How does a small protein get a grip on a surface made of exposed strands and loops? The site we are considering, on a tail terminator protein, mixes open backbone, prolines and a tryptophan with lysines and arginine, whose long, greasy stems end in positive charges. A partner has to accommodate all of that chemistry at once.

Here is the target: MTAPADVGPTMEPAIACRAYLTRRLADHGITETDLPVGATEPEGEPKRYVLLNQIDSRRRGPVADYLLRARVFNEDVYECGQHTTLLHAALLGAAQVKVVFPDVGELWVTGTEHQAGPSDLDDPDKPLFGQAVAVFWTVALKPIRKATP

And here is our starting minibinder, 94 residues long: DNYKTFIVKDYLNYKGKLYTIWFLFRVDVDKKNVLEVYLYAEDPDLTDDDIESLTNSVELIGDYSPNDFTLLVTIDLKMKGAPTVTYEIILKVN

The two are predicted to dock like this:
Amino acid sequence: MTAPADVGPTMEPAIACRAYLTRRLADHGITETDLPVGATEPEGEPKRYVLLNQIDSRRRGPVADYLLRARVFNEDVYECGQHTTLLHAALLGAAQVKVVFPDVGELWVTGTEHQAGPSDLDDPDKPLFGQAVAVFWTVALKPIRKATP
Amino acid sequence: DNYKTFIVKDYLNYKGKLYTIWFLFRVDVDKKNVLEVYLYAEDPDLTDDDIESLTNSVELIGDYSPNDFTLLVTIDLKMKGAPTVTYEIILKVN
């Protein structure tokens, strides 16, 4: 069994990560209406949003590494940079907290590692400023047994 | 919340086979204690059904600052039909 730690039947690391980032943004006063985080572009010509996707994965013994990329878009270049910095810090800090979801459980992020960015995105078809960051999340897989004290 | 994870590789002789295993530790840095210890194995033939008991105890053996301390984790692994194996693992948190 090489699946990630128990996050529920349908939750992948990217899904857990989007939910985690949404909560971290909310902790800083940035609501889902202000800055939605998703897998694909929101409908209706959004003026600010984040795309969070899993780019790669690799199993290593009791853990698996997941390459996660956040692409941050905003009509204001300064705000784009502020959001990118916050999200990058949140991604790197996941190993210091429990990533827990009501009714689903925990994704145990055992470590994080900077991979790339912040870097500017240049898409001439989008009227938005964009930045990208990428981070590895190392996630504990399902164990054989939990020890009792 | 202030947690740190340790991954420690080790070995287990069981039924004539040497298994590669890991212990994963979740340390609460604020409490200077281990919250959770988990057992993993490389070979899927080693399962929960093979285990009679897995217990641990933790001792703070060095305390130098809020973020610099040392824990001794003693783990007793009892496989069905085999003697208990004791692992003594030192976690240096800094």
């Amino acid at each position: 069994m090489t699946a990630p730690a128990d996050v529920g039947p349908t939750m992948e690391p990217a899904i857990a990560c989007r939910a985690y980032l949404t909560r971290r943004l909310a902790d800083h006063g940035i609501t889902e209406t202000d800055l939605p985080v998703g897998a694909t572009e929101p409908e209706g010509e959004p003026k600010r949003y984040v795309l969070l996707n899993q780019i790669d994965s690799r199993r290593r013994g009791p853990v698996a590494d997941y390459l996660l990329r956040a692409r941050v878009f905003n009509e204001d270049v300064y705000e784009c940079g502020q959001h990118t910095t916050l999200l990058h810090a949140a991604l790197l800090g996941a190993a210091q907290v429990k990533v827990v979801f009501p009714d689903v459980g925990e994704l145990w992020v055992t470590g994080t590692e900077h991979q790339a960015g912040p870097s500017d995105l240049d898409d001439p078809d989008k009227p938005l400023f964009g930045q990208a960051v990428a981070v590895f999340w190392t996630v504990a897989l399902k164990p054989i047994r939990k020890a009792t004290p | 919340d202030n947690y740190k994870t340790f991954i420690v590789k080790d070995y287990l002789n069981y039924k004539g086979k040497l298994y590669t295993i890991w212990f994963l530790f979740r340390v609460d840095v604020d409490k200077k204690n281990v919250l959770e210890v988990y057992l993993y194995a490389e070979d899927p033939d080693l399962t929960d059904d093979d285990i009679e008991s897995l217990t641990n105890s933790v001792e703070l053996i060095g305390d130098y600052s809020p973020n610099d301390f040392t824990l001794l984790v003693t783990i007793d692994l009892k496989m069905k039909g085999a003697p208990t194996v004791t692992y003594e693992i030192i976690l240096k948190v800094n």

All the structures and binding effects we discuss come from computation, and none has been measured at the bench. Each variant is built on the best design so far, which we call the template, and changes are always to the binder.

We begin with T5K+N56H. The binder's T5, on its first strand, rests against the target's W108 and T110, while N56, on its fourth, touches A147 and pairs backbones with T148. The changes appear inconsequential for predicted binding, so the template stays. Lysine hydrogen-bonds to the target's T110 and histidine reaches P149, but the lysine also approaches the target's positive R60. Gains and costs may cancel.

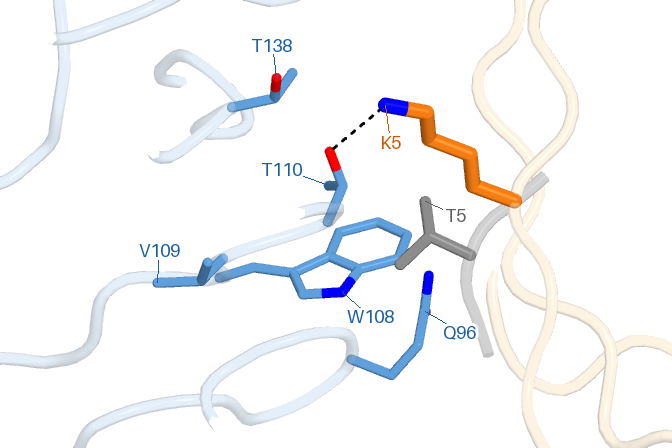
T5K near the target's W108 and T110, with the old side chain gray, the new one orange and target residues blue. Each close-up shows one of several predicted models, with close polar atoms joined by dashes; the description keeps to bonds found in a majority of the models.

Next is W22Y+D48E. The binder's W22, on the second strand, covers the target's G61 and P62. D48, in a loop, holds the target's R145 through a salt bridge and a backbone hydrogen bond. Owing to this pair, the modelled complex weakens, and we keep the template. Tyrosine touches only P62, and glutamate retains only the salt bridge. Either loss could be responsible.

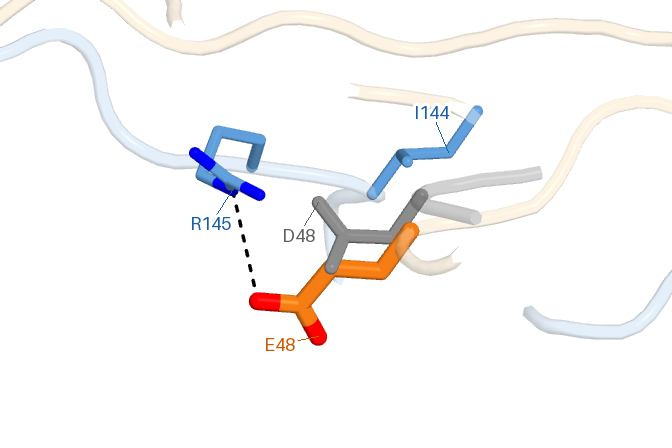
D48E beside the target's I144 and R145.

Now consider T5Y+E36Y. T5 lies against the target's W108 and T110, and E36, on the binder's third strand, forms a salt bridge with the target's K98 and touches K146. This variant versus the template: predicted weaker, and set aside. Both tyrosines reach W108, but the bridge is gone and the binder's L24 loses its own contact with that tryptophan. Crowding and the missing charge are both plausible costs.

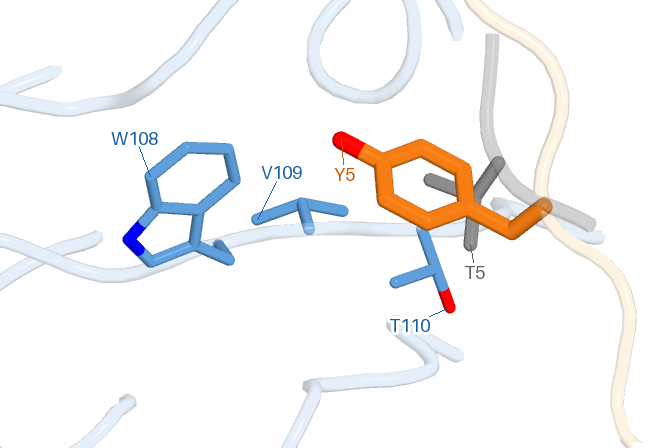
T5Y with the target's W108, V109 and T110.

In Y38D+S53E, we replace a third-strand tyrosine nestled among the target's W108, P143 and K146, and a fourth-strand serine that only grazes R145. The pair appears strongly detrimental to predicted binding and is dropped. Aspartate finds a salt bridge with the target's K142, glutamate makes no lasting contact, and the whole binder shifts. A small charged group probably cannot replace the broad ring, though the changes are not tested separately.

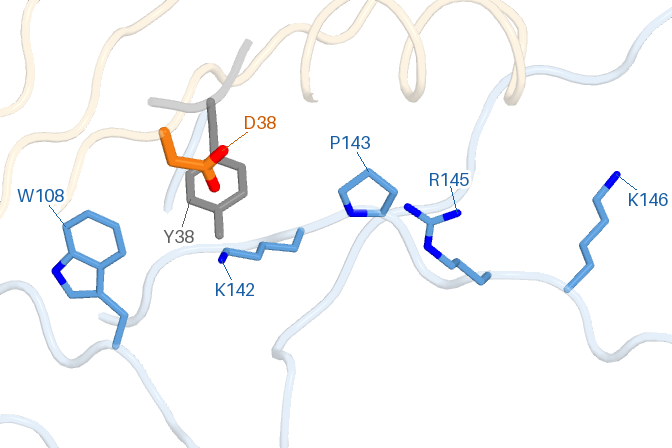
Y38D among the target's W108, K142, P143 and K146.

T5S+N56F returns to the threonine beside the target's W108 and T110, and the asparagine beside A147 and T148. Owing to these changes, the complex is predicted to strengthen, and this becomes the template. Serine keeps the threonine's contacts and adds a hydrogen bond to W108. Phenylalanine preserves the backbone pairing and lies across the target's A147, T148 and P149. Aromatic rings often sit well against proline, but either change could supply the gain.

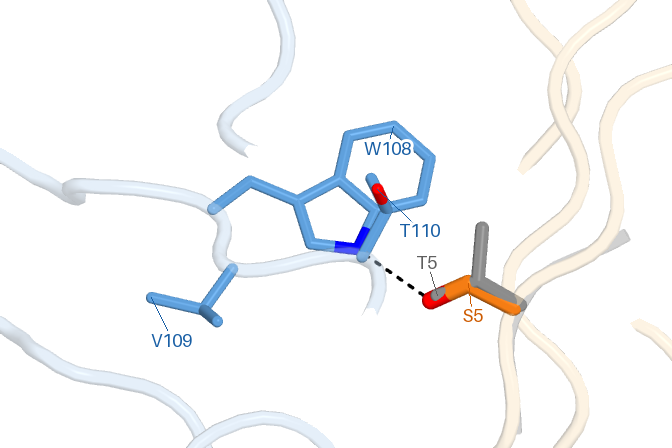
T5S next to the target's W108 and T110.

Then comes L54V+E59K, both on the fourth strand. L54 touches the target's R145 and A147 and pairs backbones with T148, whereas E59 has no persistent target contact. Against the template, the prediction is weaker binding, so neither change is kept. Valine preserves the leucine's contacts, and lysine makes no stable ones. Elsewhere, the binder's L24 and D48 lose packing against P62 and R145, respectively. Adding positive charge opposite a basic site might hurt, but the contacts do not settle it.

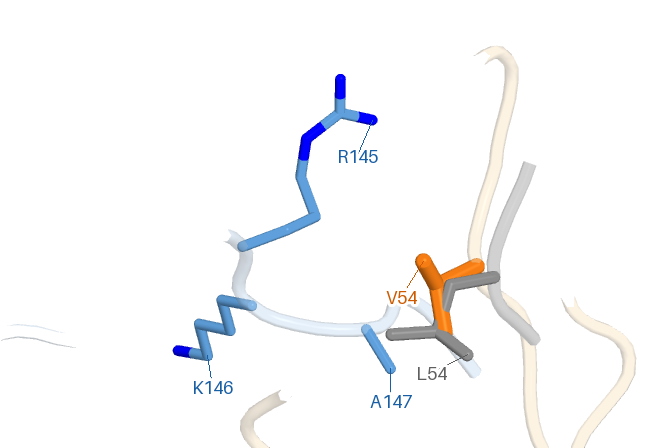
L54V alongside the target's R145, K146 and A147.

V34T+L54V changes that same leucine, against the target's R145 and A147, along with a third-strand valine that has no regular target contact. This combination appears beneficial to predicted binding, and we adopt it. V54 again keeps its contacts, T34 stays off the interface, and the binder's I51 gains the target's I144. Both new residues branch at the beta carbon, which suits strands. But L54V has now accompanied opposite outcomes on the same template, so its partner evidently matters.

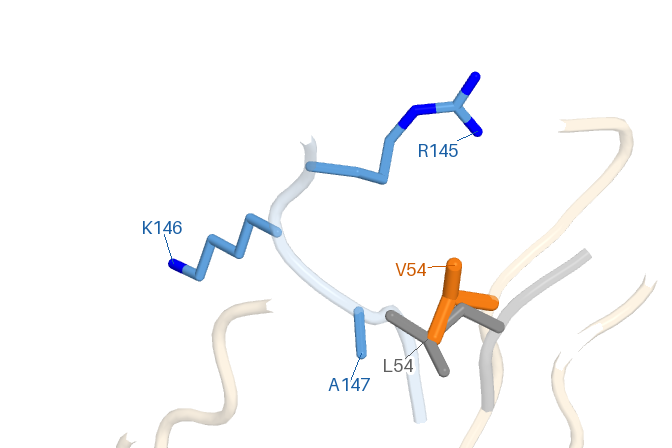
L54V facing the target's R145 and A147.

With N2H+K9E, we move toward the binder's amino terminus. N2, in a loop, just brushes the target's Q96, and K9, on the first strand, makes no sustained contact. Owing to the pair, the computed complex strengthens, and we have a new template. Histidine settles against Q96, while glutamate remains off the interface. The ring may offer useful surface, or the more negative charge may suit this basic site from a distance.

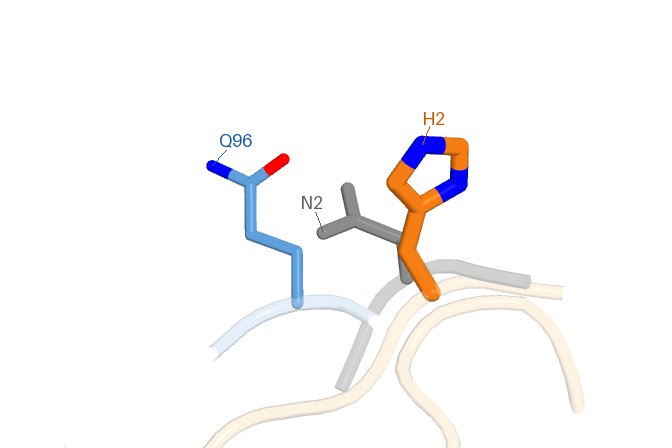
N2H beside the target's Q96.

E36V+D48E alters two acids. The binder's E36 now bridges the target's K98 and K146, and D48 still holds R145. Compared with the template, predicted binding is weaker, and we carry neither forward. Glutamate at 48 keeps both the salt bridge and the backbone hydrogen bond this time, but valine scarcely reaches K146. The lost lysine bridges are the likelier explanation.

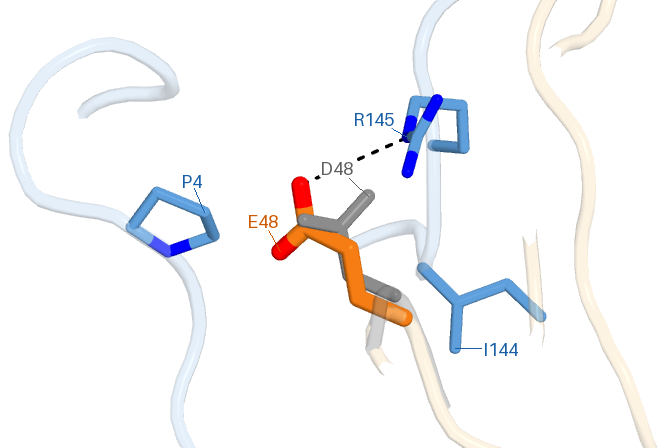
D48E near the target's I144 and R145.

Now take S5Y+R26Q. S5 hydrogen-bonds to the target's W108 and touches T110. R26, on the second strand, lies against the target's W108 and K98, despite the lysine's like charge, and forms a salt bridge with E106. The changes appear severely detrimental to predicted binding, so the template stands. Tyrosine retains only T110, glutamine hardly meets K98, and the binder's H2 and Y3 lose packing against Q96. Both positions give up W108, which may loosen this whole side of the interface.

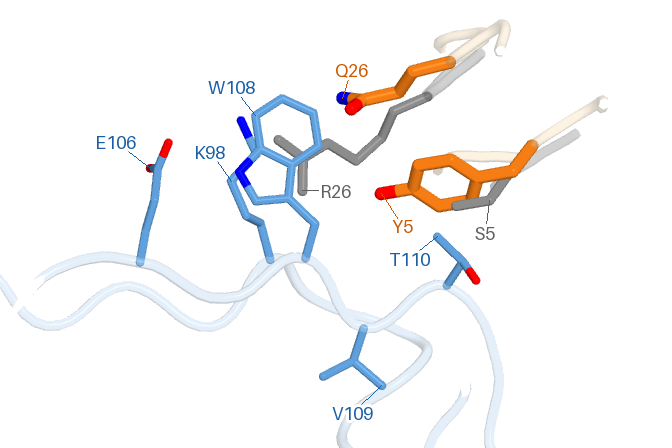
S5Y and R26Q around the target's K98, E106, W108 and T110.

I7M+L46I involves two marginal contacts. The binder's I7, on the first strand, skims the target's P62, V63 and T110, and L46, in a loop, skims I144. With these changes, the modelled complex holds about as before, and the template is unchanged. Methionine now rests on P62 and V63, and isoleucine on I144. Closer hydrophobic contact here seems to add little.

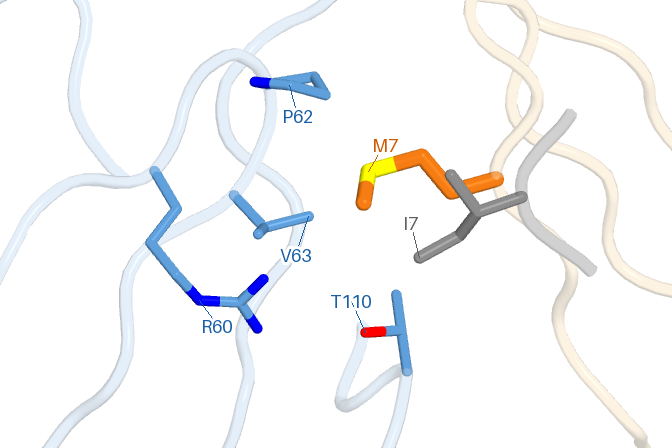
I7M near the target's P62, V63 and T110.

In L24Q+Y40W, the second-strand leucine lies between the target's P62 and W108. The third-strand tyrosine touches P62 and the stretch from L141 to P143, hydrogen-bonding to the L141 backbone. Variant versus template: weaker in the prediction, and not retained. Glutamine keeps the same neighbors but puts a polar amide between nonpolar rings. Tryptophan spreads toward the target's R59 and G61 and moves the hydrogen bond to K142, while the binder's E36 loses its K146 bridge. Either the polarity or the bulk could be at fault.

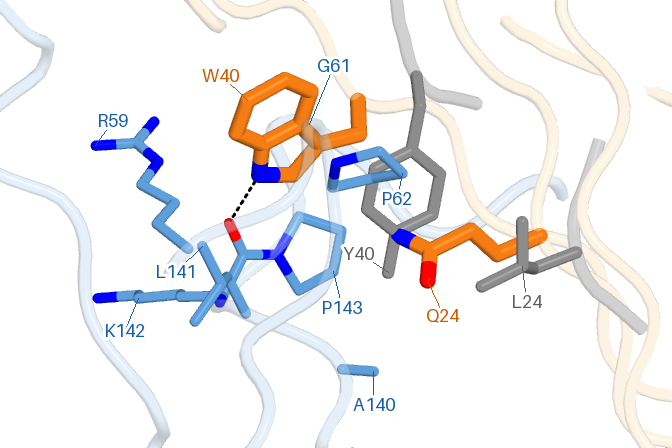
Y40W and L24Q near the target's R59, P62, L141 and P143.

R26K+E36K replaces the arginine that touches the target's K98, E106 and W108, and the glutamate that bridges K98 and K146. The pair appears detrimental to predicted binding and is discarded. The binder's K26 still meets E106 and W108, but K36 now faces a like charge in K146. Turning attraction into repulsion is the probable cost.

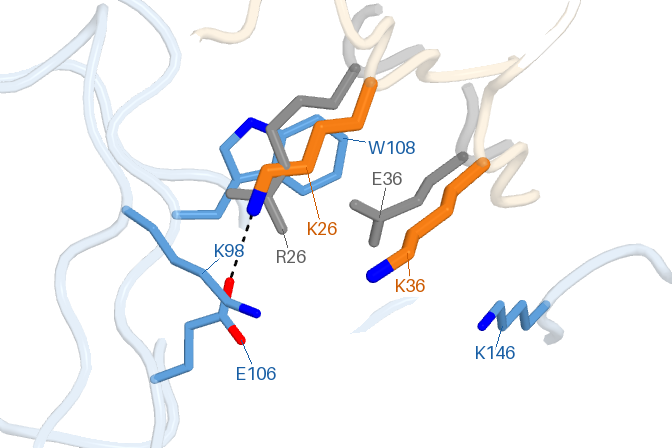
R26K and E36K with the target's K98, E106, W108 and K146.

R26L+F56L again replaces the arginine paired with the target's E106, along with the phenylalanine lying across A147 to P149. Owing to these changes, the computed complex weakens sharply, and we keep the template. L26 touches K98 and W108 but cannot form a salt bridge. L56 retains the side-chain contacts but loses the backbone bond to T148, and the binder's Y3 lets go of Q96 and V97. Both ends of the interface seem to loosen.

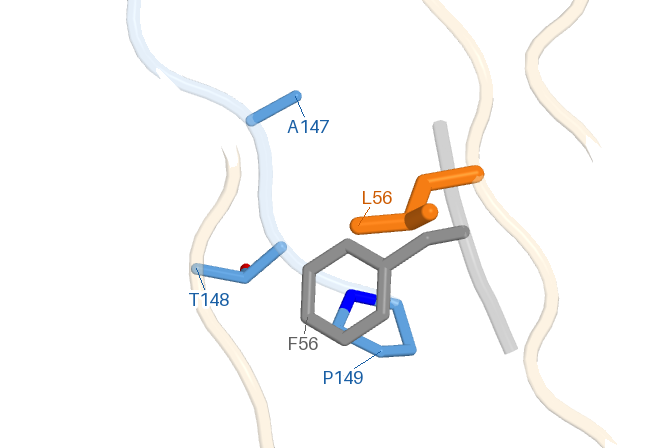
F56L against the target's A147, T148 and P149.

W22Y+F56Y exchanges one aromatic for another at two places: W22, over the target's G61 and P62, and F56, along A147 to P149. Set against the template, predicted binding is about equivalent, so the template remains. Both tyrosines preserve their predecessors' contacts, suggesting that either ring will serve at each position. That also casts some suspicion on D48E in the earlier W22Y+D48E variant.

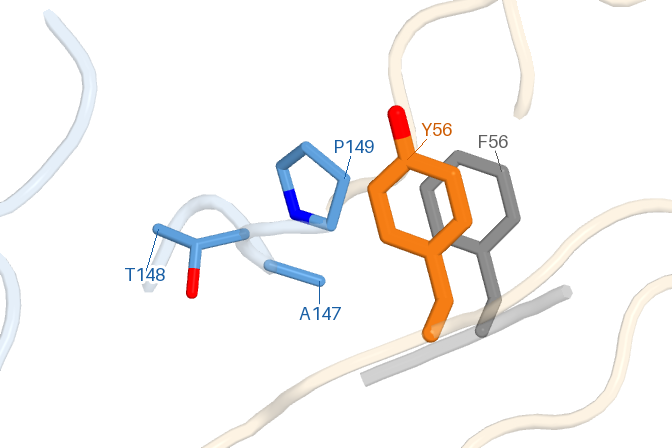
F56Y along the target's A147, T148 and P149.

The best design overall, then, carries N2H+T5S+K9E+V34T+L54V+N56F. It is predicted to bind far better than the starting design, and its modelled interface is a confident one.

Here is its sequence: DHYKSFIVEDYLNYKGKLYTIWFLFRVDVDKKNTLEVYLYAEDPDLTDDDIESVTFSVELIGDYSPNDFTLLVTIDLKMKGAPTVTYEIILKVN

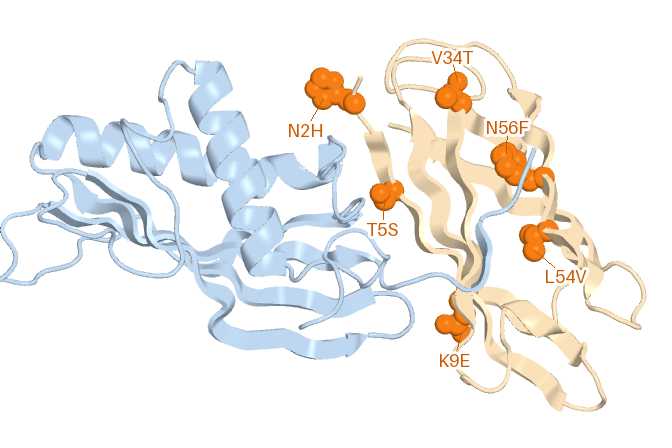
The whole final complex, with the target pale blue, the binder pale orange and side chains that differ from the start as orange spheres.

So what does this target want? Remembering that our changes came in pairs, the predictions favor a binder that pairs backbones with the target's I144 to T148, through binder positions 37, 39, 54 and 56, and with Q96 through Y3. Around the target's W108, they favor a small serine at binder position 5, a nonpolar leucine at 24 and a tyrosine at 38. Aromatic rings at 22, 40 and 56 cover the target's prolines, with tyrosine preferred at 40, and histidine at 2 meets Q96.

They also favor matched charges: the binder's E36 between the target's K98 and K146, its D48 at R145, and its R26 reaching across W108 to E106. What they discourage is tyrosine at 5, a neutral or positive residue at 36, an uncharged one at 26, and giving up the ring at 38 or 56.